Student: The target is a recombinase family protein from an unclassified Virgibacillus: MKCVAYVRTASKNNEVALTKQMEMIKEFISEKNWKLDSVYTDVESGVKVNENLHKMIEDAQKGKIDVIVAADTTRILRTKEMANVLGKLYELNKVHLITVDNRINTFLNDDITVLNVYAYLNECEAKVMSQRIKDGKRFKKQKS

The starting binder is an antibody Fv, numbered sequentially along each chain: VH: QVQLVQSGAEVKKPGASVKVSCKASGYWSLVRNINWVRQAPGQGLEWMGLIPINKQGFNYAQKLQGRVTMTTDTSTSTAYMELRSLRSDDTAVYYCARNPKAKREHYWGQGTLVTVSS VL: DIQMTQSPSSLSASVGDRVTITCKASQNIFINIGWYQQKPGKAPKRLIYSGSKLDSGVPSRFSGSGSGTEFTLTISNLQPEDFATYYCQQYFTEDRTFGQGTKLEIK

A model of the two together, with the target as the first chain:
């Protein structure tokens, strides 16, 4: 079984976050007696956003990946488009998706619509956080 | 109709092994995984394990670790469950169940009675 | 290891009644629960998955609700063919445990 990890951080200087994700994933995979074949890593602070996520999807379409493991849904189900792409690959028997917290586990739960629910929630949380950052910056400017 | 047809009833002695087959009509591409569930006489359902059709990530119930093996043969659209070192409390009806892709019925085989007696 | 506890263990009701079967998980399983019906000598049949979604061909008088640790199967307007044993199953963890079953009998 070709098992891969997807890890992601919003900042290039956050090696601790990437290390934590990898430790969680490796422990999870070890408990299943699976072997980790490769790791796809994205750092969102660059010109090429989601480059390795797209490469991972392409490899899954080619049948090179059996299961994708991520630490949680915020790492891999960030948009409606990603939920749709991963859901289609699952429906075609191309790939399984697991998060370490078992919120997503396509081996156990065959209701693929749950991917869209998490993608929606994650998009909403990102919009709320973006607005709070903008409001914080305006408040600082007004005080100064 | 899509059907799952299981092998016939078996009588085994303690210490022997049994291999139950589960043949699916239709294409393997319509199946996500095969589950195995057993039911002792007069008892409830007991999940035994599953095997995904992509041939990886099978998982067995902890109680059965070391005694059970589940396999699939895509060329014949057949799943197999082998239980080794049989004991009298392994007497049960063994069911396979196929989880189809979305919006299709969850199908079960007809069951296979395995009797373990000396 | 997640335990699933059904209540009641058995239940008597009349045709036309509304009945409720409860399943409690020993830990949060979110919506990862299915409900199954089994008649004597027959294979089980899944009625409900993901807590509340009806499987194909299941009459709308069956409904599921709940999330987290407490879940309910409700059967409205009971019919003669509904007298059977009902099981819940969690599939949040790999051990995919069943509840002990609830036998629904005609009064």
């Amino acid at each position: 079984m070709k098992c891969v990890a997807y890890v992601r951080t919003a900042s290039k200087n956050n090696e601790v976050a990437l290390t934590k994700q990898m430790e969680m994933i490796k422990e999870f995979i070890s408990e299943k007696n699976w072997k980790l074949d490769s790791v796809y890593t994205d750092v969102e602070s660059g010109v090429k956003v989601n480059e390795n996520l797209h490469k991972m999807i392409e490899d899954a379409q080619k049948g090179k990946i059996d299961v994708i493991v991520a630490a949680d849904t915020t790492r891999i189900l960030r948009t409606k488009e990603m939920a749709n792409v991963l859901g289609k690959l699952y429906e075609l028997n191309k790939v399984h998706l697991i998060t370490v917290d078992n919120r997503i586990n396509t081996f156990l739960n065959d209701d693929i619509t749950v991917l869209n629910v998490y993608a929606y929630l994650n998009e909403c949380e990102a919009k709320v956080m973006s607005q709070r950052i903008k409001d914080g910056k305006r408040f600082k400017k007004q005080k100064s | 109709q899509v059907q799952l047809v299981q092998s016939g009833a078996e009588v085994k002695k303690p210490g022997a092994s049994v291999k139950v087959s589960c043949k699916a009509s239709g294409y393997w591409s319509l199946v996500r995984n095969i589950n195995w569930v057993r039911q002792a006489p007069g008892q409830g359902l007991e999940w035994m394990g599953l095997i995904p059709i992509n041939k990886q990530g099978f998982n067995y119930a902890q109680k059965l670790q070391g005694r059970v093996t589940m396999t699939t043969d895509t060329s014949t659209s057949t799943a197999y469950m082998e239980l080794r070192s049989l004991r009298s409390d392994d007497t049960a009806v063994y069911y396979c169940a196929r989880n189809p892709k979305a919006k299709r019925e969850h199908y079960w085989g007809q069951g296979t009675l395995v009797t373990v007696s000396s | 290891d997640i335990q699933m506890t059904q209540s009641p263990s058995s239940l008597s009701a009349s045709v036309g009644d509304r009945v409720t079967i409860t399943c409690k998980a020993s830990q949060n399983i979110f919506i990862n629960i299915g409900w199954y019906q089994q008649k004597p000598g027959k294979a089980p049949k899944r009625l409900i998955y993901s807590g509340s979604k009806l499987d194909s061909g299941v009459p709308s008088r069956f409904s599921g609700s709940g999330s987290g640790t407490e879940f309910t199967l409700t059967i409205s307007n009971l019919q003669p063919e509904d007298f059977a044993t009902y099981y819940c199953q969690q599939y949040f963890t790999e051990d995919r445990t069943f509840g002990q079953g609830t036998k629904l009998e005609i009064k």

Where does it sit?

Tutor: Mostly on target loops and neighboring helices. VH R32 meets target Y90 and E91, while CDR-H2 lies against target M1, D66 and F107. VL covers target N102, R103, L108, N109, D111 and T113, and reaches target K32. All structures and binding effects here come from prediction, not from laboratory measurement.

Student: I only have budget for variants that improve binding. Does VL N32Y qualify?

Tutor: It doesn't; predicted binding goes down. This CDR-L1 asparagine hydrogen-bonds to target N109. The tyrosine variant cannot be placed reliably on the target, so its contacts are unknown.

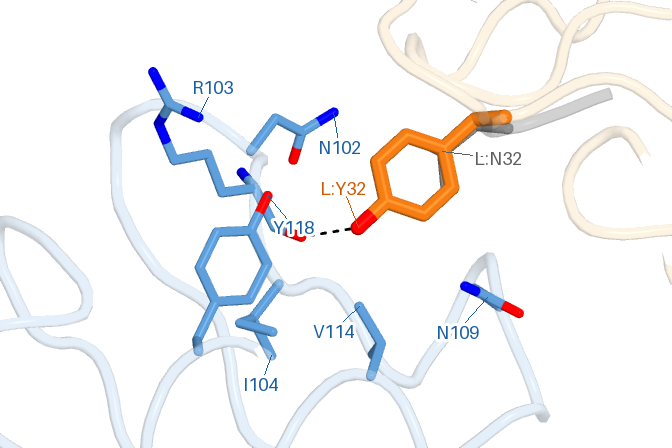
VL N32Y, with the old side chain gray, the new one orange, and target residues including R103 and N109 blue. Dashes in these pictures mark polar contacts in a single prediction; the description keeps to bonds found in a majority of the models.

Student: What's the effect of VH R32L+K101L on binding?

Tutor: Negative, as modelled. VH R32, in CDR-H1, packs against and hydrogen-bonds to target Y90 and forms a salt bridge with target E91. VH K101, in CDR-H3, rests against target N93. Leucine offers neither charge nor side-chain hydrogen bonds, but with paired edits and no dependable structure, the cause stays open.

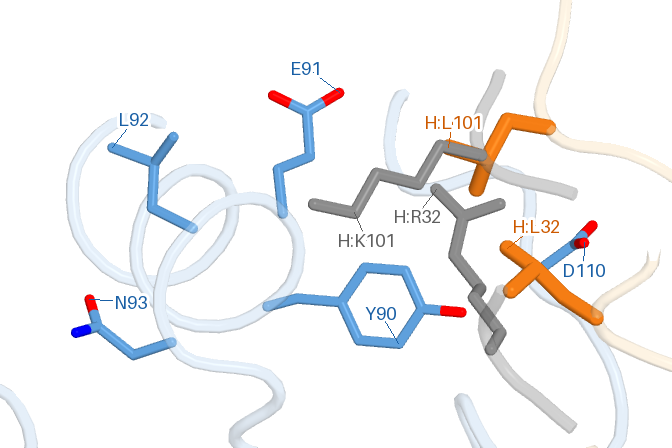
VH R32L+K101L near target Y90, E91 and N93.

Student: Is binding lower or higher after VL E94D?

Tutor: Lower, in the prediction. This CDR-L3 glutamate forms a salt bridge with target K32. Aspartate keeps the charge but is one carbon shorter, so it may not reach, though the new complex is too uncertain to tell.

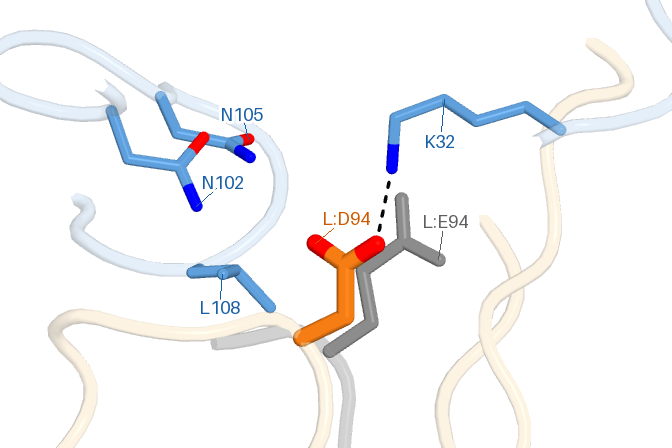
VL E94D near target K32 and L108.

Student: I'm tempted to drop VH P52Y+G57Y. Would that mean missing a better binder?

Tutor: Yes, keep it; it is predicted to bind far better and becomes the working design. In CDR-H2, P52 rests on target F107, and G57 only grazes target M1 and W34. Now VH Y52 packs against target H96 and F107 and hydrogen-bonds to the backbone of target T106 and F107, while VH Y57 lies against target W34 and F107. VL S50 stops packing against target D111. The rings probably fill out an underused aromatic patch, though neither edit can be credited alone.

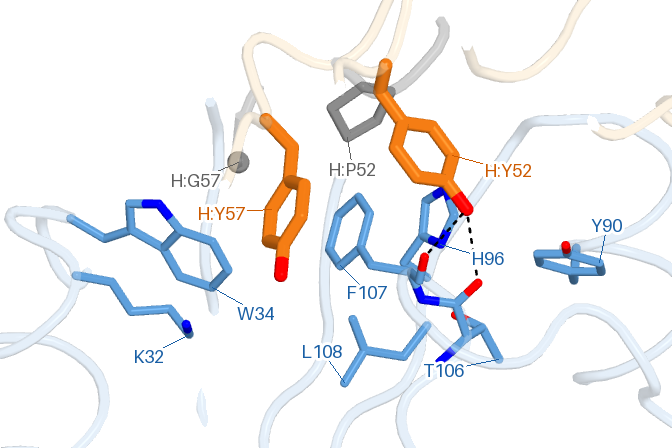
VH P52Y+G57Y with target W34, H96, T106 and F107.

Student: Does VH R32L + VL E94W give the target a stronger partner than the working design?

Tutor: No, a weaker one is predicted. VH L32 loses arginine's packing and hydrogen bonds with target Y90 and merely brushes target N93. VL W94 trades the salt bridge to target K32 for packing against target K32 and F107, and still touches target L108. VH K101 picks up target Y90, and VH Y57 reaches target M1, but the gains apparently cannot repay the lost polar contacts.

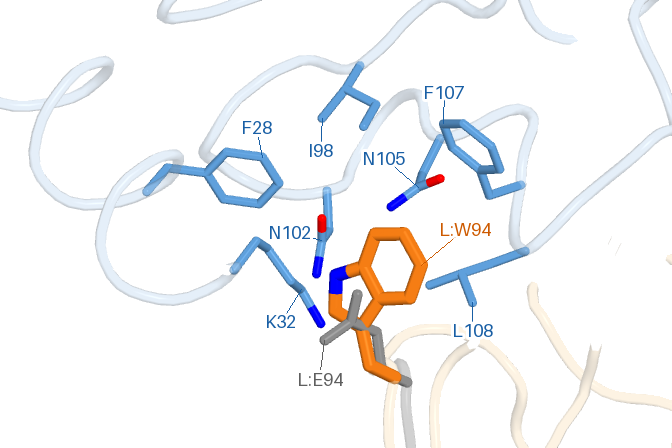
VL E94W with target K32, F107 and L108.

Student: Does VL N32Y, on this working design, make the association less stable?

Tutor: Yes, the modelled association becomes less stable. This time the tyrosine can be placed: it lies against target R103 and N109 and hydrogen-bonds to the R103 backbone, but asparagine's bond to N109 is gone. Losing in both backgrounds suggests that a small polar side chain suits this spot better than a ring.

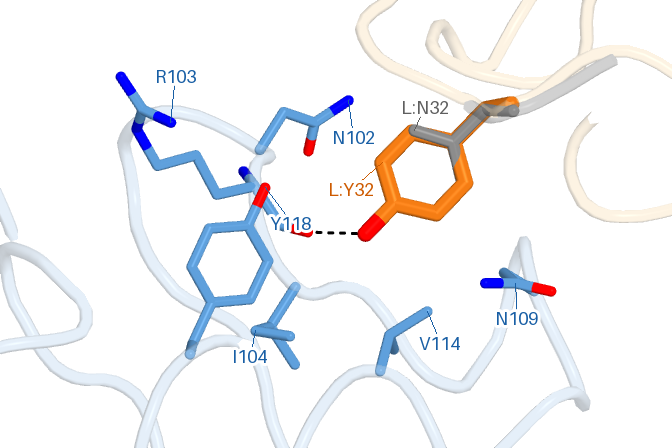
VL N32Y beside target N102, R103 and N109.

Student: Does VH Q56P qualify for my budget?

Tutor: It qualifies; predicted binding goes up, and it joins the working design. Glutamine's hydrogen bond to the backbone of target M1 gives way to proline packing against that residue. Its CDR-H2 neighbors gain too: VH K55 packs against target D66 and hydrogen-bonds to the backbone of target K94, and VH Y57 meets target M1. Proline restricts the backbone and may hold the loop in a shape that fits.

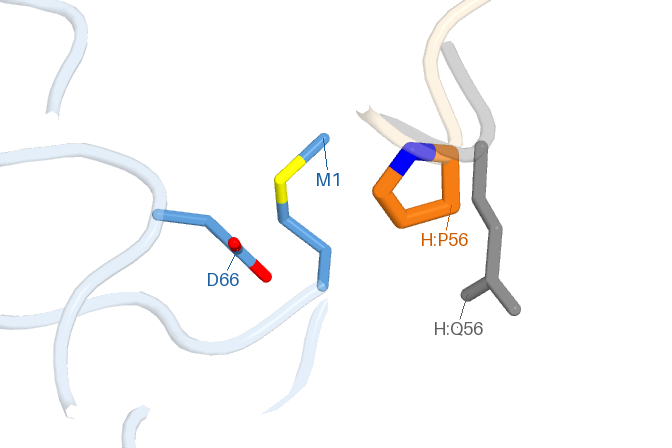
VH Q56P with target M1 and D66.

Student: What does VL Y91K do to binding?

Tutor: The computed effect is negative. This CDR-L3 tyrosine lies against target N109, whereas lysine only skims target L108. VH N99 also loses a hydrogen bond to target D110. VL R46 gains a salt bridge to that aspartate and VL S50 packs against target D111, but these seem not to replace the ring.

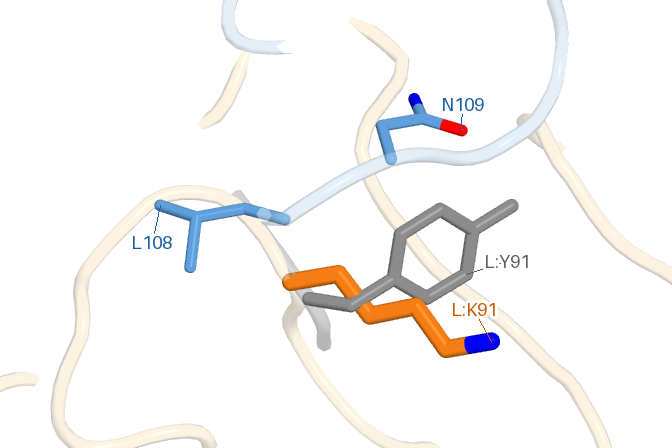
VL Y91K with target L108 and N109.

Student: Is binding lower or higher after VH L30Q + VL F30Y?

Tutor: Neither; the prediction is essentially the same, so the working design stays. VH position 30, in CDR-H1, has no lasting target contact either way. At VL position 30, in CDR-L1, either ring rests on target R103. The salt bridge from VH R32 to target E91 disappears, hinting that it is dispensable.

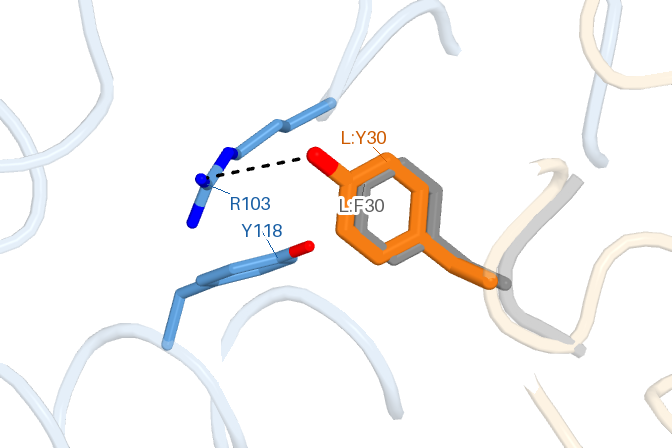
VL F30Y with target R103 and Y118.

Student: Would I miss a better binder by dropping VL F92Y+R96K?

Tutor: No, it is expected to bind about the same and isn't carried forward. In CDR-L3, Y92 keeps the packing and hydrogen bond with target N102; that bond uses the binder's backbone, so either ring serves. VL K96 loses arginine's hydrogen bond to the backbone of target L108 and hardly reaches that residue, with no evident net cost.

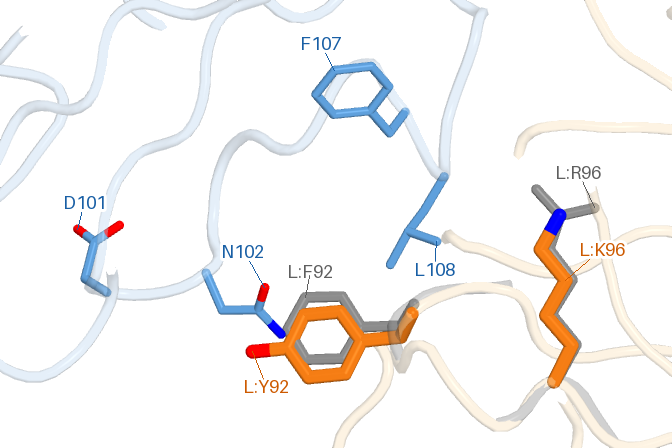
VL F92Y+R96K with target N102 and L108.

Student: Would VH R32Y+Y57F give the target a stronger partner?

Tutor: No, a weaker one, by prediction. VH F57 still packs against target M1, W34 and F107. VH Y32, however, only leans on target N93, giving up arginine's hydrogen bonds to target Y90 and N93, its packing on Y90 and its salt bridge to target E91. VH K101 again moves onto target Y90. I suspect the arginine's loss, since every variant replacing it fares worse, although none changes it alone.

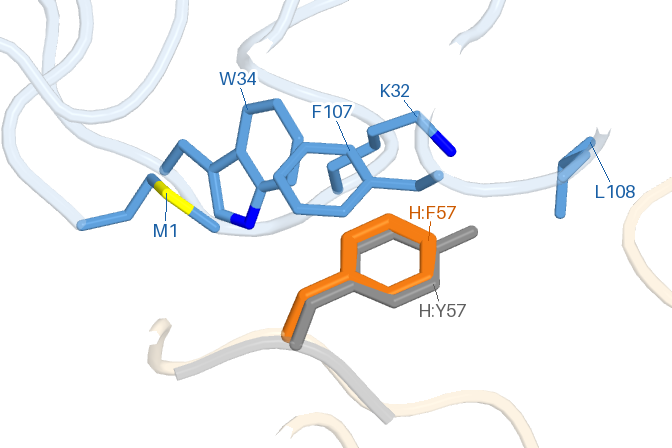
VH Y57F with target M1, W34 and F107.

Student: Does VH Y52H + VL K53L make the association less stable?

Tutor: Yes, it is computed to be less stable. The smaller VH H52 keeps its packing and hydrogen bond with target F107 but loses target H96 and T106. In CDR-L2, leucine gives up lysine's salt bridge to target D111 and hydrogen bond to target T113, scarcely touching either. VH Y57 gains contact with target L108. Either edit could explain the decline.

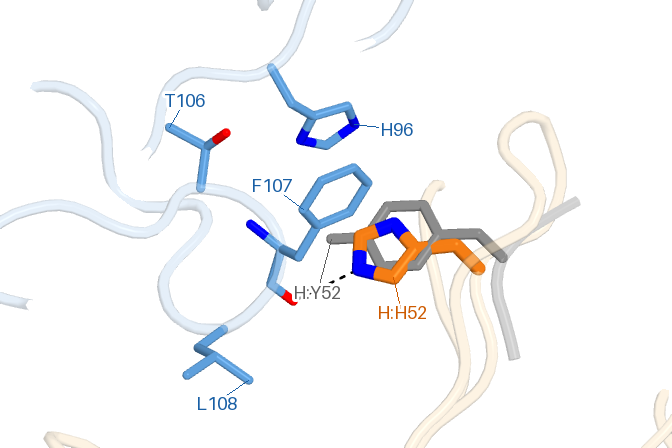
VH Y52H with target H96, T106 and F107.

Student: Does VH H106G earn a place in my budget?

Tutor: It doesn't; predicted binding is flat, so histidine stays. Neither residue at this CDR-H3 position contacts the target consistently. The hydrogen bond from VH N99 to target D110 goes, which suggests that losing it is not the main trouble with VL Y91K.

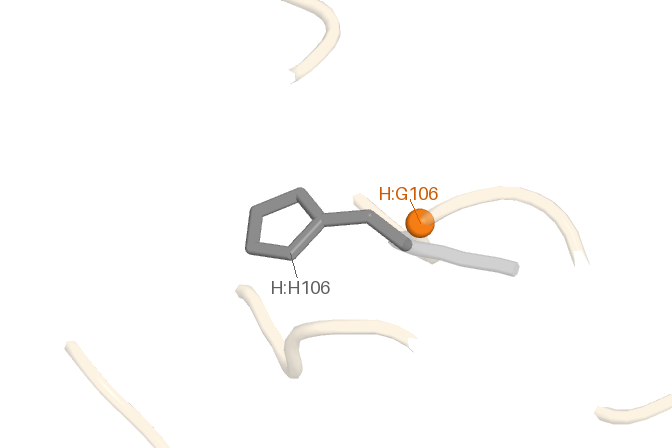
VH H106G, with no target residue near enough to be drawn.

Student: And the effect of VL S50A+K53H?

Tutor: Negative, and strongly so in the prediction. Both CDR-L2 residues let go of target D111: alanine lacks serine's hydrogen-bonding hydroxyl, and the mostly neutral histidine loses lysine's salt bridge, also swapping its hydrogen bond to target T113 for packing. The light chain seems to shift. VL N32 trades target N109 for the backbone of target N102, VL F92 loses its backbone bond to N102, and VL Y49 gains packing and a hydrogen bond with target T113. The polar grip on target D111 may therefore help position VL.

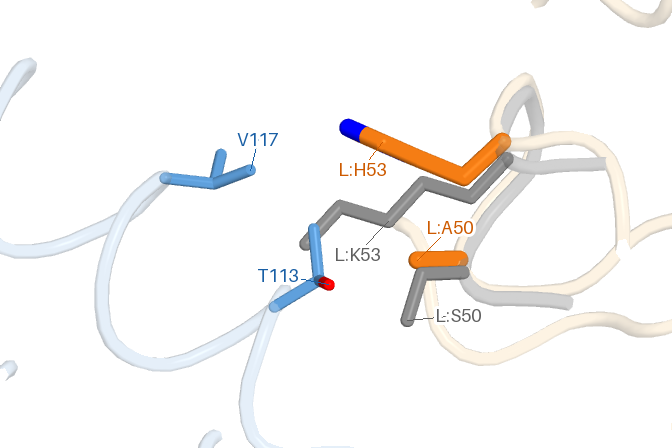
VL S50A+K53H near target T113 and V117, with the old binder laid onto the new pose.

Student: Which design comes out best overall?

Tutor: The one carrying VH P52Y+Q56P+G57Y, predicted to bind far better than the start, with a confidently modelled interface: VH: QVQLVQSGAEVKKPGASVKVSCKASGYWSLVRNINWVRQAPGQGLEWMGLIYINKPYFNYAQKLQGRVTMTTDTSTSTAYMELRSLRSDDTAVYYCARNPKAKREHYWGQGTLVTVSS VL: DIQMTQSPSSLSASVGDRVTITCKASQNIFINIGWYQQKPGKAPKRLIYSGSKLDSGVPSRFSGSGSGTEFTLTISNLQPEDFATYYCQQYFTEDRTFGQGTKLEIK

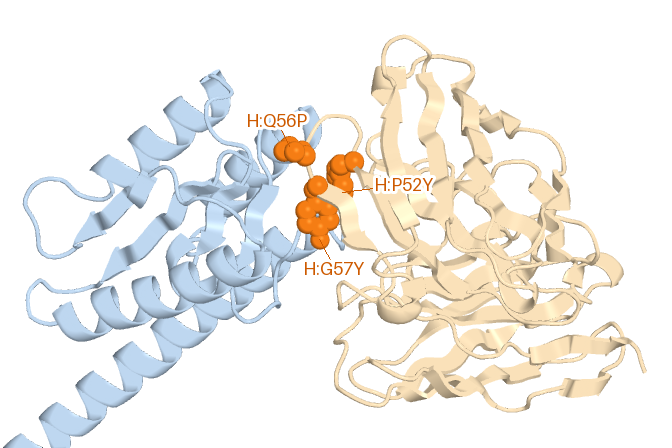
The whole final complex, with the target pale blue, the binder pale orange and the side chains from VH P52Y+Q56P+G57Y as orange spheres.

Student: So what does this target want from a binder?

Tutor: The predictions favor aromatic rings in CDR-H2, with tyrosines at VH 52 and 57 covering target W34, H96 and F107. They also favor proline at VH 56 against target M1, beside VH K55 pairing with target D66.

Elsewhere they favor keeping matched polar partners: VH R32 at target Y90, VL N32 at target N109, VL E94 at target K32, and VL S50 and K53 at target D111. The evidence for VH R32 and the CDR-L2 pair comes only from combined edits. Tyrosine is preferred to lysine at VL 91, while phenylalanine and tyrosine both appear acceptable at VL 30 and 92.

They argue against shortening VL E94, or trading those polar side chains for hydrophobic or bulky ones, even when the replacement adds packing.